Target, the eukaryotic large ribosomal subunit protein eL38: MPKQITEIKDFLVLARRKDAKIVKIKKNSLNVKFKVRCSRYLFTLVVNDKDKAEKLKQSLPPGIQVIELK

Starting design, an 85-residue minibinder: DEEDLNMYDFDYKDKNGDNMSFDLDKNGNPLDDYDEFAKQLSKKDQKELKRLVKKIAKTKGSKKSVKELKKFFKKMAKKYGLKAQ

Here is the predicted structure of the unmutated complex.
């Protein structure tokens, strides 16, 4: 199973890891999924509030590649 | 180390240039957006995709089975006008 995390602060810590390669963002009808690919793990955070999701997107560390998935 | 991956993700751009991705768990079971990728393939190519994905479970994620699937993914992206990442 994928590693699912539950808190925004934990996702931000993971995105700052030196082995964090890319952040992928998928907006679904009921939520927004944030995924960060590290060397071993793909970590997934589900954000149910789209306004909080937009704030999280703006808070991602600079320098990491971010792609928005269709 | 690729043998310790907890899941596989495959990134591509679709025909419109939009970013797409799909995931498999470590046993090859389809996760997010797998069907979105698979539906773009012919039925023959979908059967081959399923065969390669099932091979991941049968070989317990062997490097050979993972490399074979990655090669197939890149081949299918080229065949169908997608851009593998």

The site on the target was a set of strands and adjoining loops rich in positive charge, from Lys24, Lys26, Lys33, Lys35, Arg37, Arg40 and Lys70, with nonpolar surface at Pro2, Tyr41, Leu42, Ile67 and Leu69. The binder met it with two strands and nearby loops carrying many aspartates. All structures and outcomes here were predicted by a model rather than measured, and real binding may differ.

The first variant, D23K, had a far lower predicted affinity than the starting design. Asp23, on the binder's second strand, had formed a salt bridge with target Lys35, and with lysine there the model found no reliable binding pose. Reversing the charge probably turned an attraction into a repulsion.

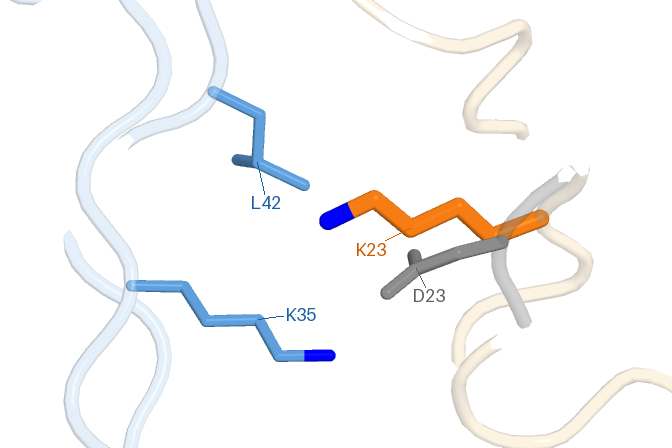
D23K laid onto the earlier pose near target Lys35 and Leu42, with the old side chain in gray, the new one in orange and target residues in blue. Only one of the repeated predictions is pictured each time, with dashes for its possible hydrogen bonds; the discussion ignores those that don't recur across predictions.

N6F ranked worse than the starting design. On the binder's first strand, Asn6 had made a main-chain hydrogen bond with target Arg40, rested against Tyr41 and hydrogen-bonded to the backbone of Leu42. Phenylalanine kept the first two contacts and also leaned on Arg40, but the bond to Leu42 was gone. The ring's extra packing apparently did not make up for what it displaced.

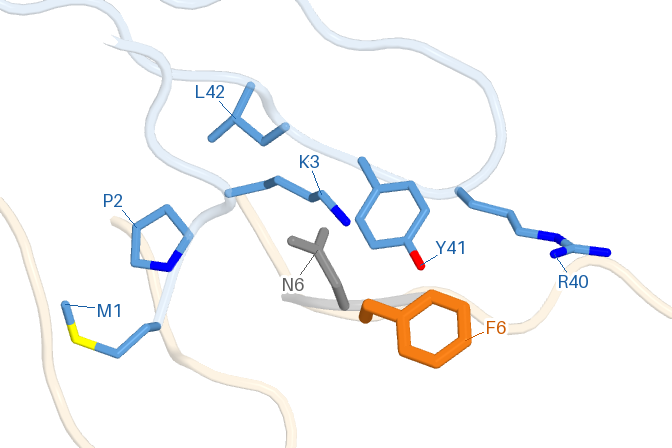
N6F beside target Pro2, Arg40, Tyr41 and Leu42.

Together, D4E and D18L were predicted to diminish binding sharply. Binder Asp4, in a loop, had been paired with target Arg40, and Asp18, on the second strand, with target Lys70. Glutamate lengthened one acid while leucine removed the other, and the variant could not be placed with confidence. Either mutation could have been responsible.

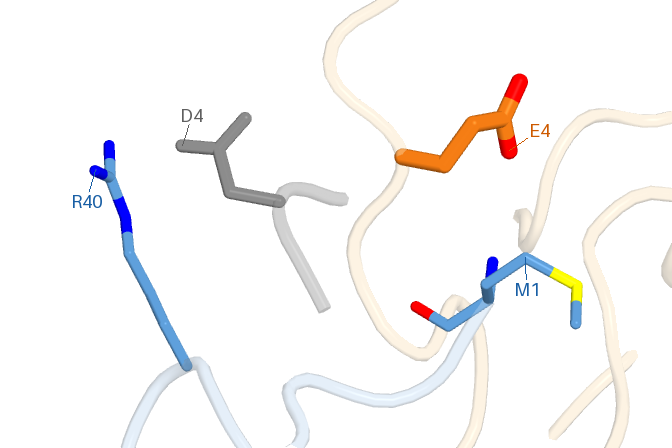
D4E laid onto the earlier pose, with target Met1 and Arg40.

The variant with D18R and D32V was expected to be a much weaker binder. Arginine put a positive charge where binder Asp18 had met target Lys70, and valine removed the loop carboxylate that had bridged target Lys33 and Lys35. No dependable pose emerged, plausibly because both mutations made the binder less complementary to a basic surface.

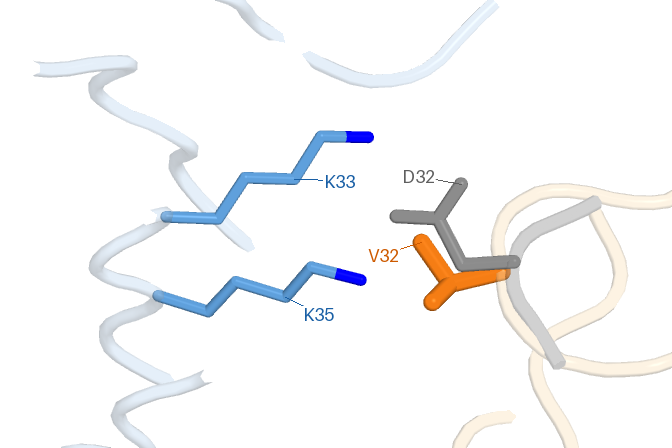
D32V laid onto the earlier pose, with target Lys33 and Lys35.

With E3R and N6D, predicted affinity increased, and this variant became the best design so far. Binder position 3, in a loop, had no consistent contact with the target as glutamate or as arginine. Asp6 reproduced the contacts of Asn6 with target Arg40, Tyr41 and Leu42, so the contacts did not explain the gain. An added negative charge near the target's arginines may have helped, but neither mutation was tested alone. Both were carried forward.

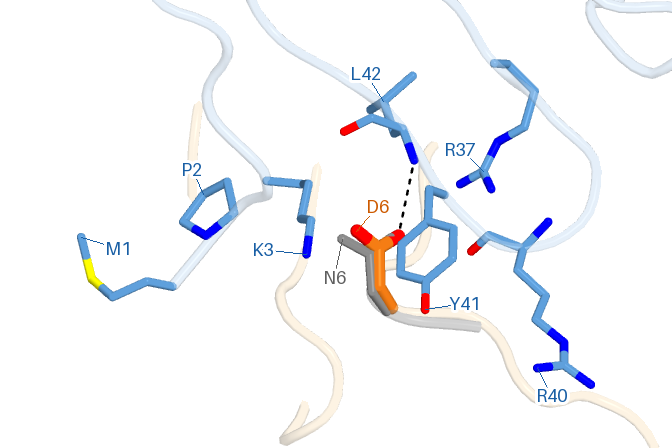
N6D among target Arg37, Arg40, Tyr41 and Leu42.

Adding L5N and D18S to that design lowered predicted affinity greatly. Binder Leu5, in a loop, had lain against target Arg40. In a shifted pose, Asn5 instead touched Pro2 and Tyr41 and hydrogen-bonded to the backbone of Leu42, a bond that binder Asp6 lost. Ser18 still touched target Lys70 but could not form a salt bridge, and the bridge from binder Asp32 to target Lys35 also disappeared. The lost charge pairs may have outweighed the new contacts.

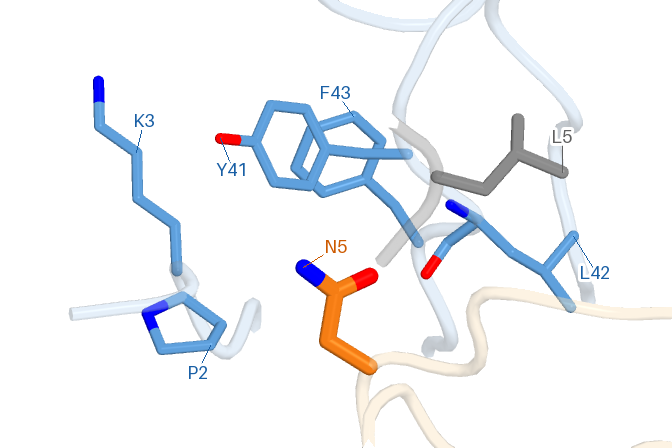
L5N, with the old binder laid onto the new pose, near target Pro2, Tyr41, Leu42 and Phe43.

M7D with D9W ranked far worse than the best design so far. Both positions lay on the binder's first strand. Met7 had nestled against target Pro2 and Leu42 while its backbone bonded to Arg37, and Asp9 had bridged target Lys24 and Arg37 while touching Leu42. The variant had no trustworthy pose, perhaps because it offered a charge to nonpolar partners and a bulky ring to charged ones.

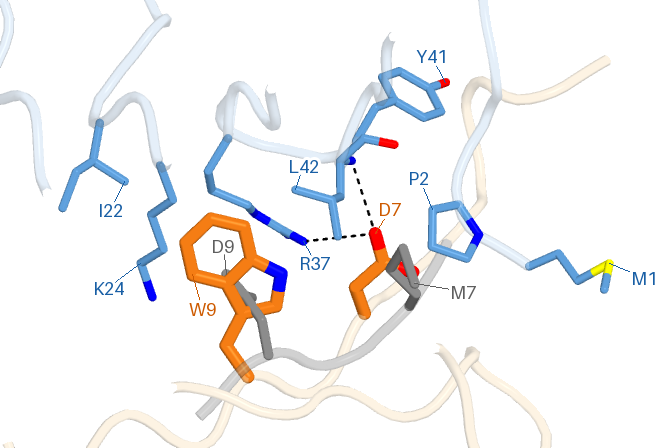
M7D and D9W with target Pro2, Lys24, Arg37 and Leu42.

Predicted affinity decreased steeply with D4Y and D6F. In the best design so far, binder Asp4 rested against target Arg40, and Asp6 made hydrogen bonds to the backbones of Arg40 and Leu42. With aromatic rings replacing both acids, the model could not settle on a complex. Lost charge and added bulk were both possible causes.

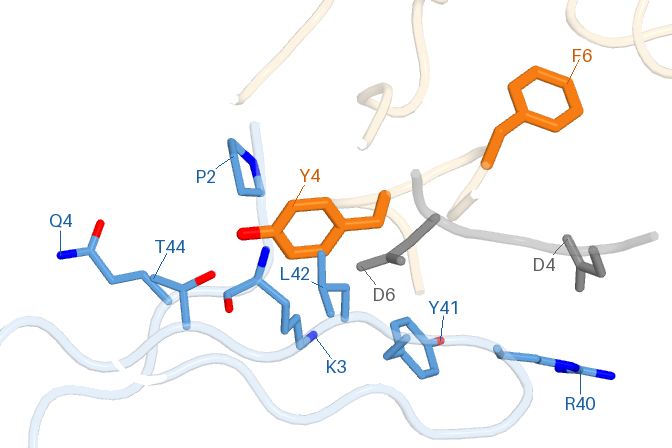
D4Y and D6F laid onto the earlier pose, near target Pro2, Arg40, Tyr41 and Leu42.

The single mutation D23N was predicted to diminish binding severely. Asparagine has nearly the shape of aspartate and can still hydrogen-bond, but it could not supply the salt bridge to target Lys35, and the pose became uncertain. Taken with D23K, this suggested that binder position 23 needed the negative charge itself, and that avoiding repulsion was not enough.

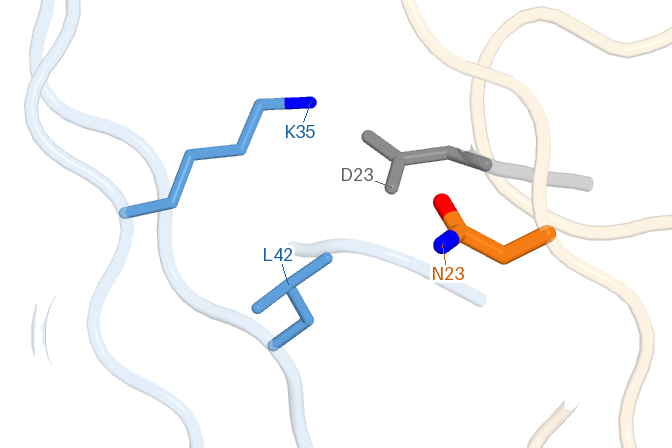
D23N beside target Lys35 and Leu42.

D9A gave a much lower predicted affinity. Alanine removed the binder carboxylate shared by target Lys24 and Arg37 and left less side chain to meet Leu42. No reliable complex was modelled, and since this mutation stood alone, it pointed to Asp9 as an anchor of the interface.

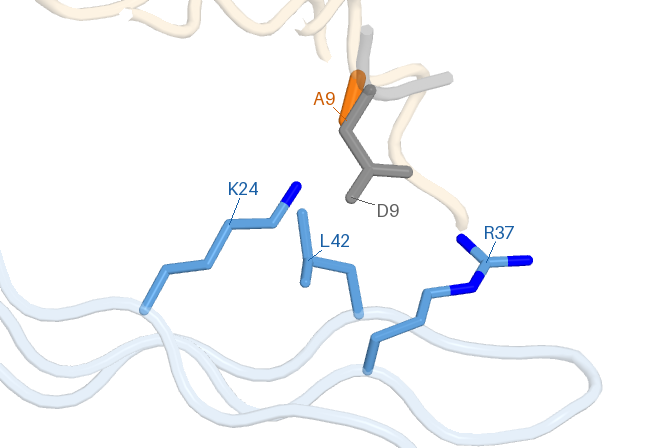
D9A with target Lys24, Arg37 and Leu42.

A variant combining D9N and D11E ranked far worse. On the binder's first strand, both aspartates had formed salt bridges with target Lys24, and Asp9 had also reached Arg37. The model no longer placed the binder with any certainty. Neutralizing position 9 was a likely cause given D9A, although the longer acid at position 11 could have contributed.

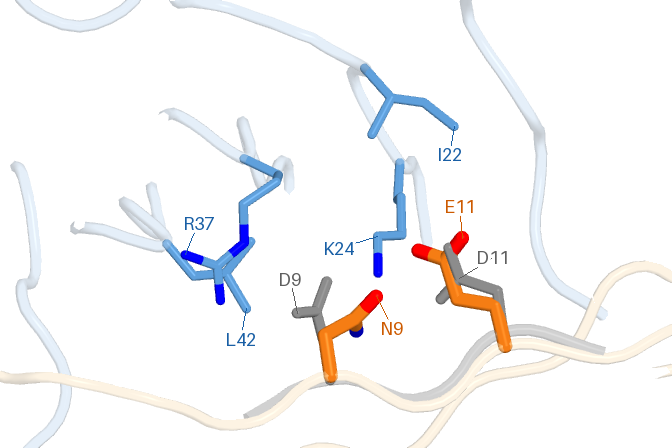
D9N and D11E laid onto the earlier pose, with target Ile22, Lys24, Arg37 and Leu42.

D4F with D6Y was expected to make a far weaker binder. These mutations replaced the two binder acids beside target Arg40 and Tyr41, and no convincing pose remained. The result echoed D4Y with D6F: whichever ring carried the hydroxyl, a pair of large neutral side chains seemed a poor fit for this stretch.

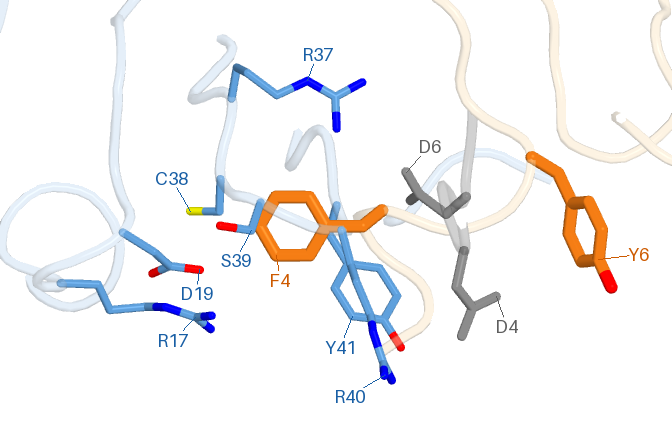
D4F and D6Y laid onto the earlier pose, near target Arg37, Ser39, Arg40 and Tyr41.

For D9E, predicted affinity was far lower. Glu9 kept the salt bridges with target Lys24 and Arg37 and the contact with Leu42, but other contacts suffered. Binder Asp11 no longer packed against target Lys24, binder Ser21 lost its hydrogen bond to that lysine, and binder Asn19 came away from target Leu69. The extra methylene probably disturbed the arrangement around Lys24, implying that length mattered here as well as charge.

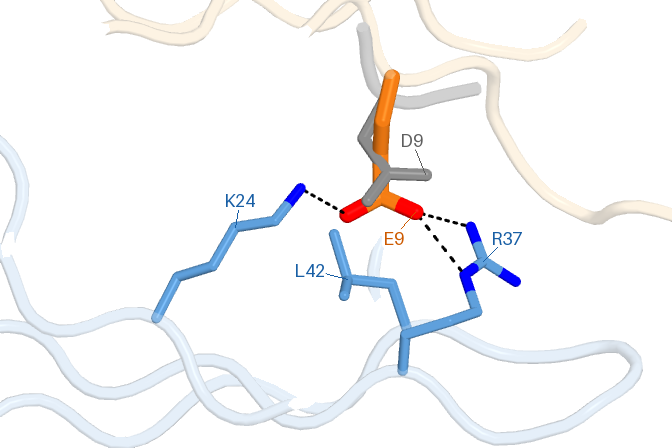
D9E with target Lys24, Arg37 and Leu42.

N19S decreased predicted affinity by a wide margin. Asn19, on the binder's second strand, had lain against target Ile67 and Leu69 and made a main-chain hydrogen bond with Lys70. Serine could in principle make the same backbone bond, yet the variant lacked a well-defined pose. Its shorter side chain may have given too little support against this end of the target.

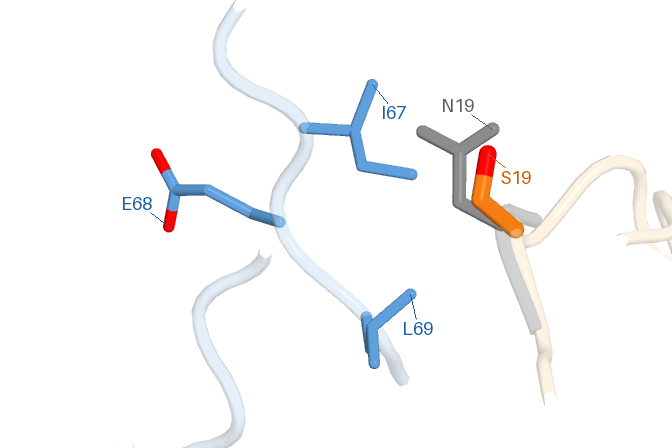
N19S laid onto the earlier pose, with target Ile67, Glu68 and Leu69.

The pair D6W and D9N ranked far worse than the best design so far. Tryptophan brought a large ring where binder Asp6 had met target Arg40, Tyr41 and Leu42, and asparagine removed the charge facing target Lys24 and Arg37. The binder's placement was unresolved. Both mutations resembled earlier unfavorable ones, and their effects could not be separated.

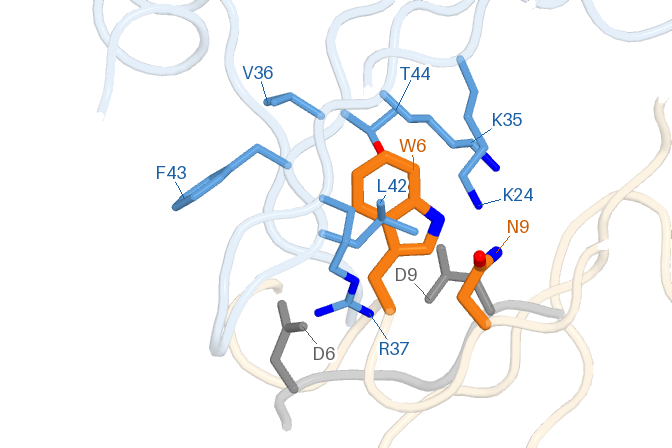
D6W and D9N laid onto the earlier pose, near target Lys24, Arg37, Leu42 and Phe43.

D6A was predicted to boost binding and gave a new best design so far. Asp6 had paired its backbone with target Arg40, whereas Ala6, in a shifted pose, paired its backbone with Leu42 and packed against that residue. Binder Leu5 left target Arg40 for Pro2, Tyr41 and Phe43, while binder Met7 gave up its contacts with Pro2 and Leu42. The small side chain seemed to let the strand settle differently, giving Leu5 a nonpolar patch suited to leucine. A negative charge was evidently not required at position 6.

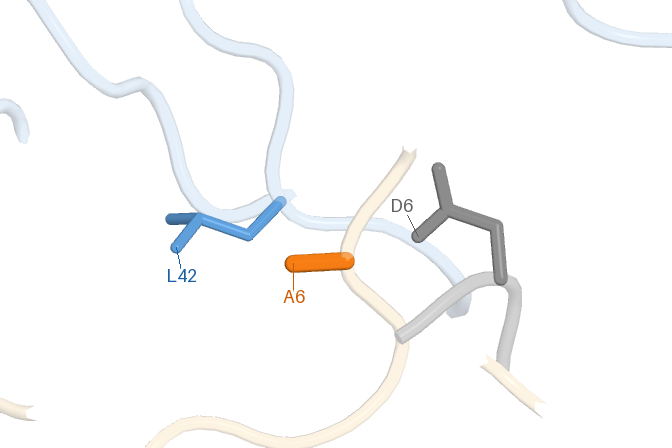
D6A, with the old binder laid onto the new pose, beside target Leu42.

The best design overall, which differed from the start by E3R and N6A, ranked better than the starting design and had a confidently predicted interface: DERDLAMYDFDYKDKNGDNMSFDLDKNGNPLDDYDEFAKQLSKKDQKELKRLVKKIAKTKGSKKSVKELKKFFKKMAKKYGLKAQ

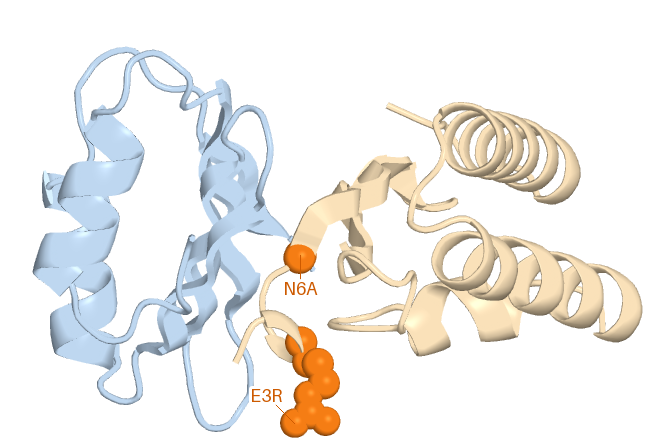
The whole final complex, with the target in pale blue, the binder in pale orange and the side chains that differ from the start as orange spheres.

The predictions favored a binder that met this target's lysines and arginines with well-placed aspartates. The clearest cases were binder Asp9, between target Lys24 and Arg37, where neither alanine nor glutamate could substitute, and binder Asp23, facing target Lys35, where even asparagine fell far short. Binder Asp11, Asp18 and Asp33 paired with target Lys24, Lys70 and Lys26 respectively, and binder Asp32 with Lys33 and Lys35, though none of these was tested alone. Near the target's C terminus, the model preferred asparagine to serine at binder position 19, where it touched target Leu69 and bonded to the backbones of Glu68 and Lys70.

At the start of the first strand, the predictions favored a small residue, best of all alanine, at binder position 6, with its backbone paired to target Leu42 and binder Leu5 against target Pro2, Tyr41 and Phe43. Binder Arg3 was carried along without evidence of a benefit of its own. The changes to avoid, as modelled, were neutralizing or reversing the salt-bridging acids, lengthening Asp9, shortening Asn19 and placing an aromatic ring at position 6.